Biochemist: The target is a PadR family transcriptional regulator from Ignisphaera aggregans: MSSSKALRRLLRKLTVEILWIYVVRVLMSFGPMRAYEIKKKISEVFELRVPTITVYTVIYRLCNEGLLESVRIGAEVMYRVTDKGVEEFAKALEFLDKTISKLKQ

The starting binder is a nanobody, numbered sequentially along its chain: EVQLQASGGGLVQAGGSLRLSCAASGRTKLIAAMAWFRQAPGKEREFVTAISRDDGSTSYTDSVKGRFTISRDNAKNTVYLEMNSLKPEDTAVYYCATGYNRDPETYGRPLVYMYWGQGTQVTVSS

Here is the predicted structure of the unmutated complex.
Amino acid sequence: MSSSKALRRLLRKLTVEILWIYVVRVLMSFGPMRAYEIKKKISEVFELRVPTITVYTVIYRLCNEGLLESVRIGAEVMYRVTDKGVEEFAKALEFLDKTISKLKQ
Amino acid sequence: EVQLQASGGGLVQAGGSLRLSCAASGRTKLIAAMAWFRQAPGKEREFVTAISRDDGSTSYTDSVKGRFTISRDNAKNTVYLEMNSLKPEDTAVYYCATGYNRDPETYGRPLVYMYWGQGTQVTVSS
Repeated sequence: MSSSKALRRLLRKLTVEILWIYVVRVLMSFGPMRAYEIKKKISEVFELRVPTITVYTVIYRLCNEGLLESVRIGAEVMYRVTDKGVEEFAKALEFLDKTISKLKQ
Repeated sequence: EVQLQASGGGLVQAGGSLRLSCAASGRTKLIAAMAWFRQAPGKEREFVTAISRDDGSTSYTDSVKGRFTISRDNAKNTVYLEMNSLKPEDTAVYYCATGYNRDPETYGRPLVYMYWGQGTQVTVSS
């Protein structure tokens, strides 16, 4: 059965359009890693296939907003979540929980 | 942010026992793992043990298996380390650490833990 356009749009909005939530989650779960490792973990954990440029663009924006930071570990540049990033992630989960609850009323 | 307060260190004779505790405060809801690391003078910080907040599963470095036991009290956001049959090579500053890591393969990696306590000295005399 094919999905409607409306449902396909919802699925895209809750994966590609909010990719930052998945980026923050994998970094919280597995610690600092390089950008390509973040893409790989998102694919492994969430079964999401996202273009490399999209992942890198999200990482860049999260660093500019202070939700992630780059760190040099040995010869590698890695990314880790900041306290602000954890805080925003928690707020996002709370919003999603409340939204789902209201939709079920 | 999370603050960790470690306590219970001291001086003990070889073969003796100590109990360490580490209490977490602050934004603790998403914490997934709590761990103990130790650092002897002139050495790198090394993994000792960790416990999952979710299911209580544990991991231990080989040199402490059978002698050390980690346990948790989720209501108090506290973990305990019971150290028995202590040896002089257990002498170190013991640090508790916590983070949001859920994969047991990450437990031994110091960089995965976002928050660290100040440490407590354990000295085992011969």

Where do they meet?

Structural biologist: On a largely hydrophobic patch of the target. Helices contribute R25, M28, S29, F30, D83, V86, F89, A90 and L93, with loop residue P32 and strand residues I73 and V81 nearby. The nanobody uses mostly CDR3, plus CDR1. Every structure and binding outcome here is a prediction, with no measurement behind it.

Biochemist: Can the nanobody mutant Y100I/D103T out-bind the starting design?

Structural biologist: No, it is predicted to fall far short. In CDR3, Y100 originally rests against target M28 and V86 and hydrogen-bonds through its backbone to target R25, while D103 lies against target F30. The mutant has no reliable pose. Isoleucine may cover less surface than the ring, but either mutation could be responsible.

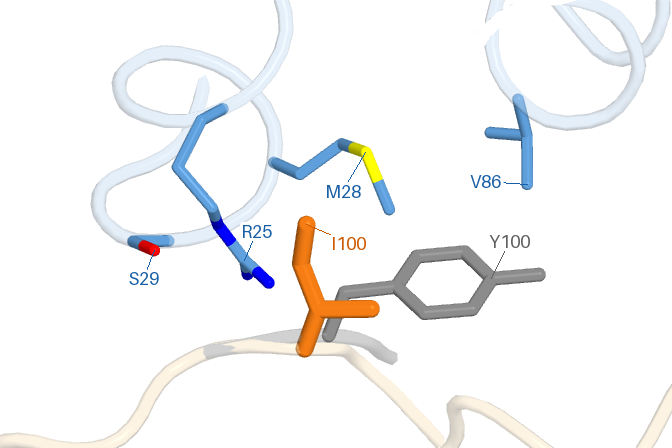
Y100I is overlaid on the earlier pose near target R25, M28, S29 and V86, with the old side chain gray, the new orange and target residues blue. Each close-up shows one of several predicted models, with close polar atoms joined by dashes; the text follows the consensus of the predictions, so the two can differ.

Biochemist: True or false: L30I/Y100R strengthens binding.

Structural biologist: False; predicted binding gets much weaker, and placement is uncertain. L30, in CDR1, normally sits against target F89 and A90. Isoleucine changes that shape, while arginine at 100 would bring positive charge near target R25 and the greasy M28. Both are plausible problems.

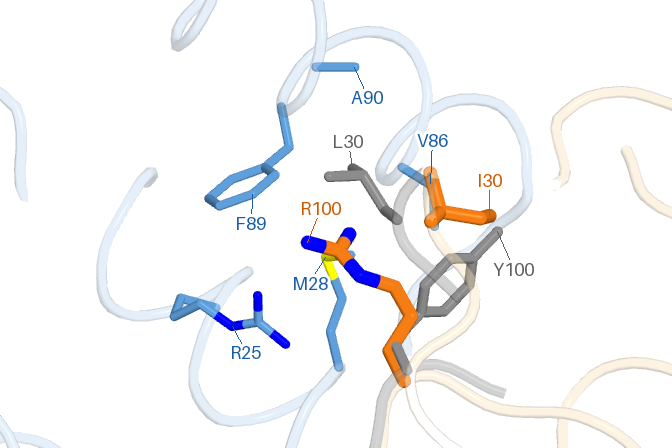
L30I and Y100R are overlaid on the earlier pose near target R25, M28, V86, F89 and A90.

Biochemist: N101K/D103T/T106A: good idea or bad idea?

Structural biologist: Bad idea; modelled binding drops sharply, with no dependable pose. In the starting CDR3, N101 only grazes target M28 and S29, while D103 and T106 both lean on target F30. Changing them together may strip support from that ring.

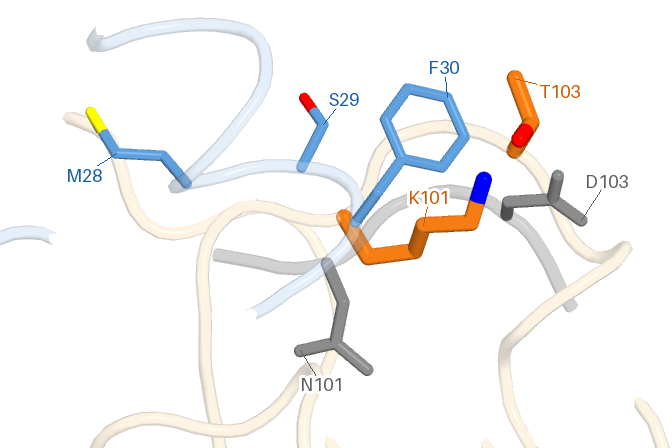
N101K and D103T are shown with target M28, S29 and F30.

Biochemist: Judge L111S/M114L: does binding drop?

Structural biologist: Yes, steeply in the prediction, and the nanobody docks differently. Originally, CDR3's L111 covers target P32 and I73, and M114 meets target V86. Now S111 hydrogen-bonds to target D97, and L114 merely brushes target R25, M28, F89 and L93. The new bond apparently cannot replace the hydrophobic fit.

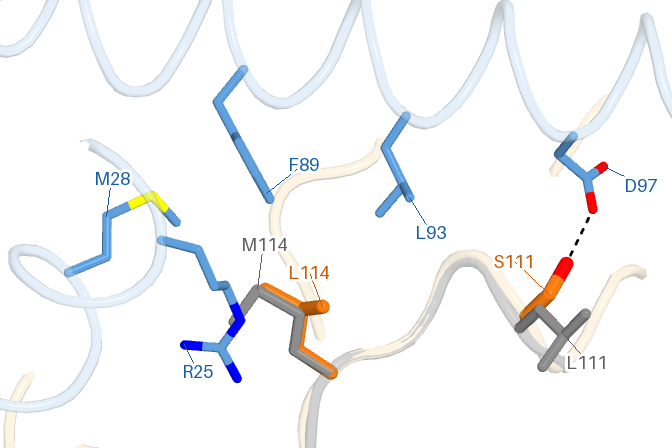
L111S and M114L are shown with the old binder overlaid on the new pose, near target R25, M28, F89, L93 and D97.

Biochemist: How is binding affected by L30V/D103N?

Structural biologist: Very negatively, by prediction, and no convincing pose emerges. Valine may be too short to reach target F89 and A90 as leucine does. Asparagine keeps aspartate's size beside target F30 but removes its charge. This mutant alone cannot separate the effects.

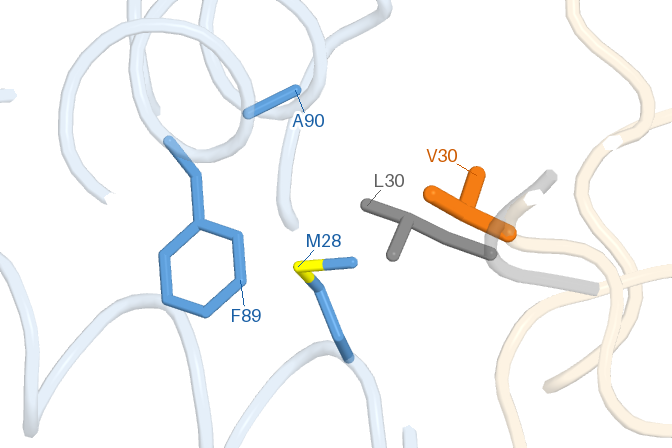
L30V is shown with target M28, F89 and A90.

Biochemist: Tag V112A/M114Q: better, worse or tie?

Structural biologist: Worse, as computed. V112, in CDR3, fits against target F30 and G31, whereas alanine just grazes target P32. Q114 gives up methionine's contact with target V86 and skims target R80 and V81. Nanobody R102 and D103 gain backbone hydrogen bonds to target S29, and Y115 settles against target D83, but Y100 loses its bond to target R25. Lost hydrophobic packing probably outweighs the gains.

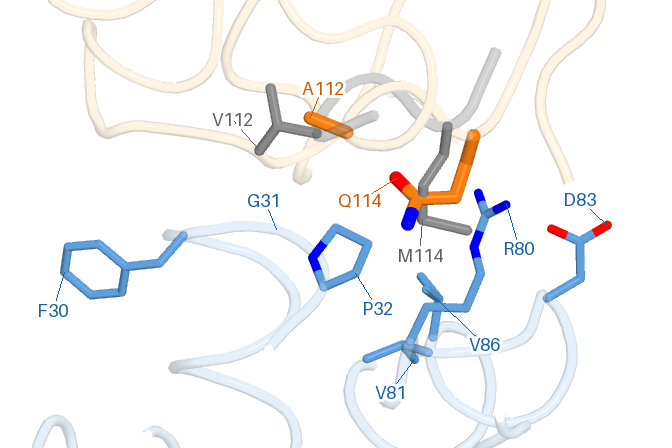
V112A and M114Q are shown with target F30, G31, P32, R80, V81, D83 and V86.

Biochemist: Can L30W/V112R beat the best design so far, still the starting one?

Structural biologist: No, it trails badly in the prediction and has no trustworthy pose. Tryptophan may crowd target F89 and A90, and arginine puts a long, charged chain where compact valine meets target F30 and G31.

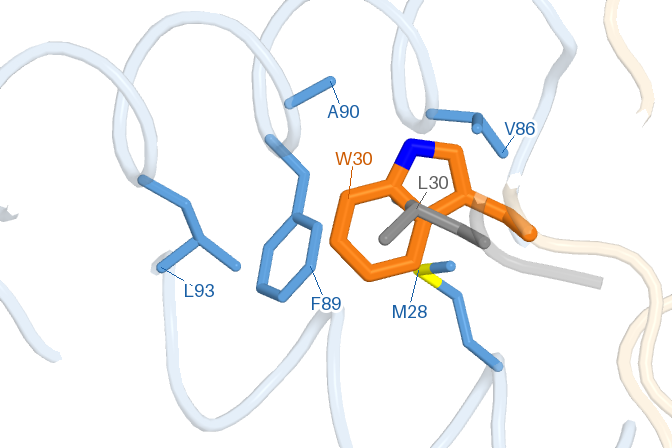
L30W is shown with target M28, V86, F89, A90 and L93.

Biochemist: True or false: R27H/T106R/V112R improves binding.

Structural biologist: False; expected binding is far weaker, with the pose unresolved. R27, in CDR1, has little contact to lose, only grazing target E87. I suspect the arginines, which replace small side chains against target F30, though neither is tested alone.

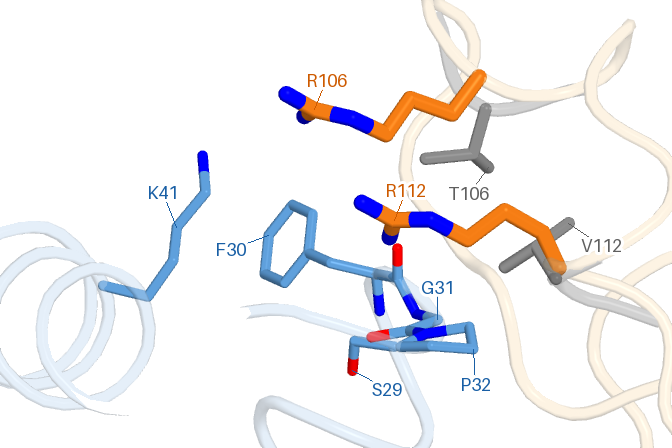
T106R and V112R are overlaid on the earlier pose near target S29, F30, G31, P32 and K41.

Biochemist: Is Y100I/Y115N a good idea or a bad one?

Structural biologist: A bad one; predicted affinity plunges and placement is unreliable. The ring against target M28 and V86 goes again, along with CDR3's Y115, which hydrogen-bonds to target D83. Asparagine can form such bonds but may lack the reach.

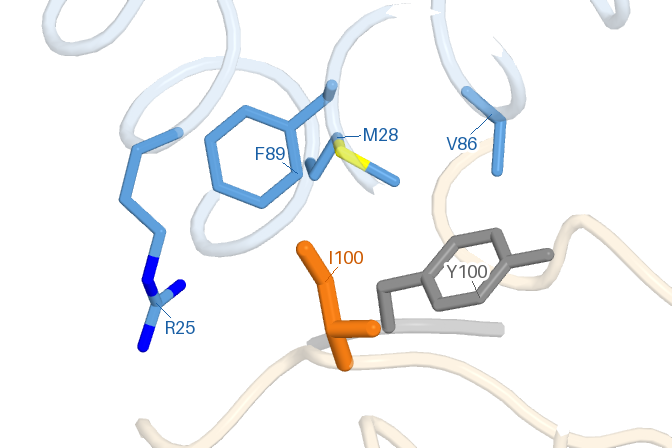
Y100I is shown with target R25, M28, V86 and F89.

Biochemist: Judge N101S/Y115I: does binding fall?

Structural biologist: Yes, heavily in the model, without a credible pose. N101 makes only light contact with target M28 and S29, though it could help shape the loop. Isoleucine at 115 has no hydroxyl to offer target D83, which may matter more.

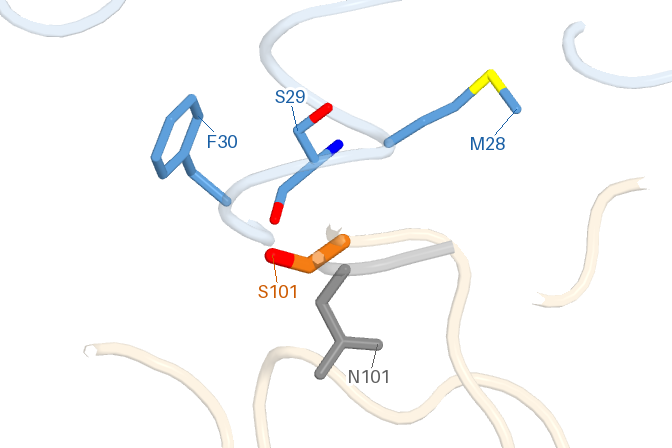
N101S is overlaid on the earlier pose near target M28, S29 and F30.

Biochemist: What does Y100N/R102Q do to binding?

Structural biologist: It weakens predicted binding greatly and leaves the pose uncertain. CDR3's R102 sits close to target R25, so glutamine should relieve repulsion. Any benefit may be swamped by putting small, polar asparagine where Y100 covers target M28 and V86.

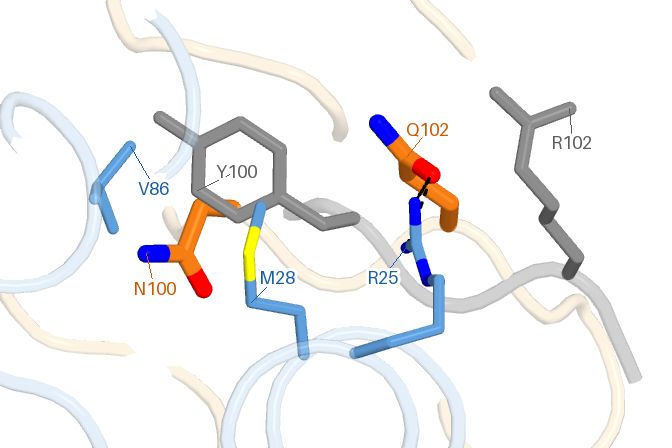
Y100N and R102Q are shown with target R25, M28 and V86.

Biochemist: Better, worse or tie for R102Y/D103N/R109Q?

Structural biologist: Better, as predicted, so this becomes the best design so far. Y102 lightly touches target R25 and S29 without arginine's like charge. N103 only brushes target F30, as does Q109, which loses the hydrogen bond from CDR3's R109 to that residue's backbone. Since contacts get lighter, relief of repulsion is a plausible explanation, though no mutation is isolated. D103N is tolerated here, casting more suspicion on L30V earlier.

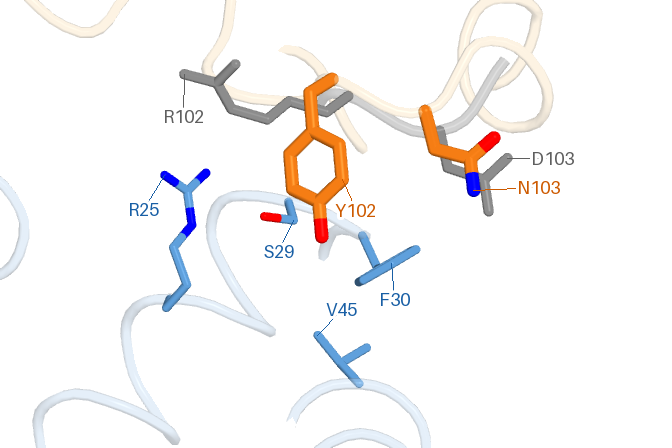
R102Y and D103N are shown with target R25, S29, F30 and V45.

Biochemist: With those carried forward, can R27N/Y100W/N101S bind more tightly?

Structural biologist: No, the prediction is far poorer, with no settled pose. In the best design so far, R27 forms a salt bridge with target E87, which asparagine cannot keep. Tryptophan may fit target M28 and V86 less well than tyrosine, and serine alters the light contact with target M28 and S29. Blame remains unassigned.

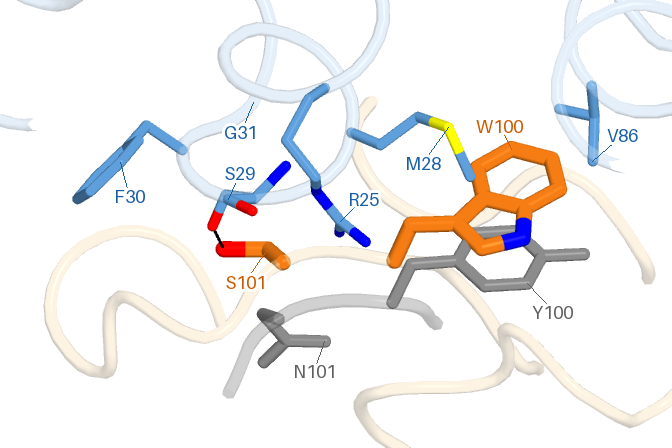
Y100W and N101S are shown with target R25, M28, S29, F30, G31 and V86.

Biochemist: True or false: L30Y/Y102W strengthens binding.

Structural biologist: False; computed binding is much weaker and the docking doubtful. Tryptophan adds bulk where Y102 skims target R25 and S29, and tyrosine replaces leucine against target F89 and A90. With smaller, equal-sized and larger replacements all appearing in poor mutants, that spot may need leucine's shape.

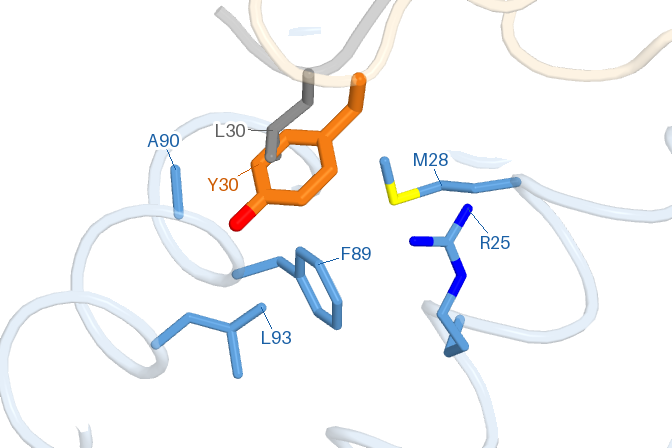
L30Y is shown with target R25, M28, F89, A90 and L93.

Biochemist: And R27I/Y102D: good idea or bad?

Structural biologist: Good idea; predicted affinity rises, and both mutations carry forward. D102 hydrogen-bonds to target S29, which tyrosine only brushed, and its negative charge should suit nearby target R25. Nanobody N103 now rests on target F30, and framework E1 no longer sits close to the like-charged target D83. I27 makes no lasting contact, so the salt bridge to target E87 appears dispensable. Neither mutation can take sole credit.

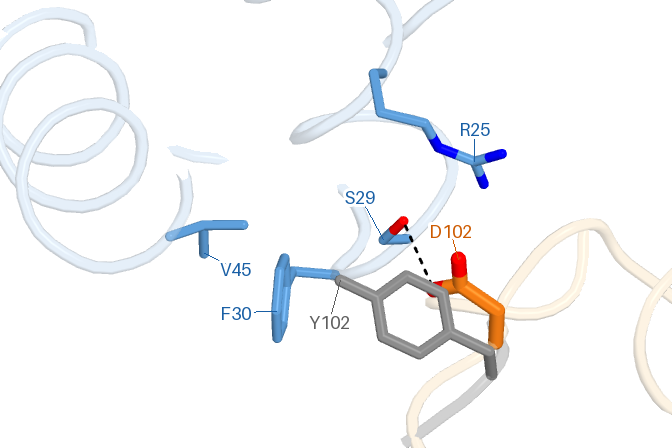
Y102D is shown with target R25, S29, F30 and V45.

Biochemist: Judge D102A/Y107R/M114H: does binding drop?

Structural biologist: Yes, it is predicted to fall well below the best design so far. A102 loses the bond to target S29, and CDR3 position 107 has no steady contact before or after. H114 trades methionine's packing on target V81 and V86 for a hydrogen bond to the V81 backbone. Nanobody N101 gains packing and a hydrogen bond at target S29, and L111 gains contact with target P32. However, N103 and T106 leave target F30, and V112 leaves target G31. Again, polar gains seem not to repay lost packing.

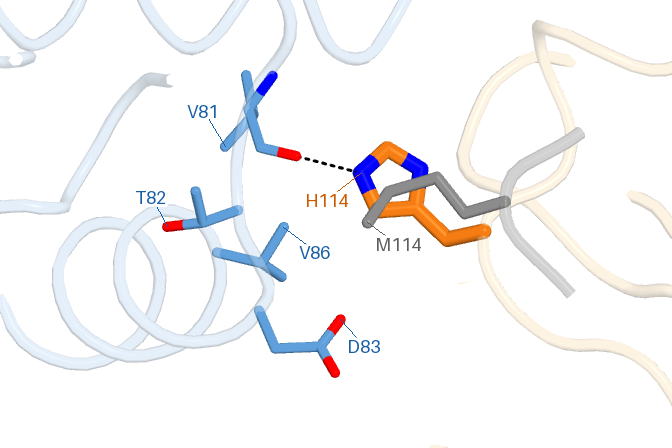
M114H is shown with target V81, T82, D83 and V86.

Biochemist: Which design comes out best overall?

Structural biologist: The one carrying R27I/R102D/D103N/R109Q relative to the start. It has a confidently modelled interface and is predicted to bind far better than the starting design: EVQLQASGGGLVQAGGSLRLSCAASGITKLIAAMAWFRQAPGKEREFVTAISRDDGSTSYTDSVKGRFTISRDNAKNTVYLEMNSLKPEDTAVYYCATGYNDNPETYGQPLVYMYWGQGTQVTVSS

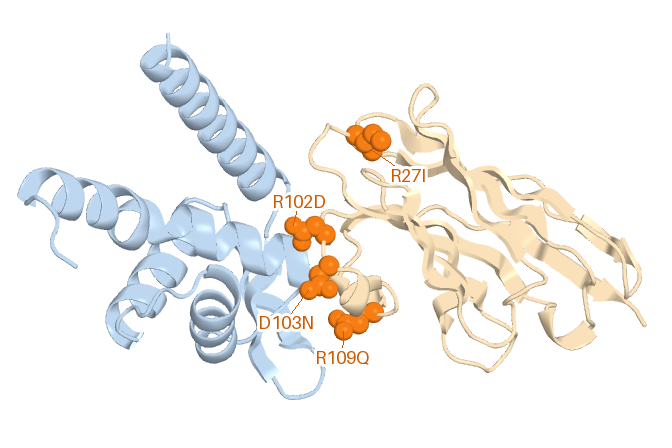
The final complex shows the target in pale blue and the binder in pale orange, with side chains that differ from the start as orange spheres.

Biochemist: So what does this target want from a binder?

Structural biologist: The predictions favor well-fitted hydrophobic side chains: nanobody L30 on target F89 and A90, Y100 on M28 and V86, L111 on I73, V112 on F30 and G31, and M114 on V81 and V86. Compact N103 and T106 also support target F30. Hydrogen bonds complete the fit, from Y100's backbone to target R25, D102 to target S29, and Y115 to target D83.

They disfavor replacing L30, Y100 or Y115, making the hydrophobic contacts smaller or more polar, crowding target F30 with arginines, and placing positive charge beside target R25. Because mutations always come in combinations here, each single-position preference remains an inference.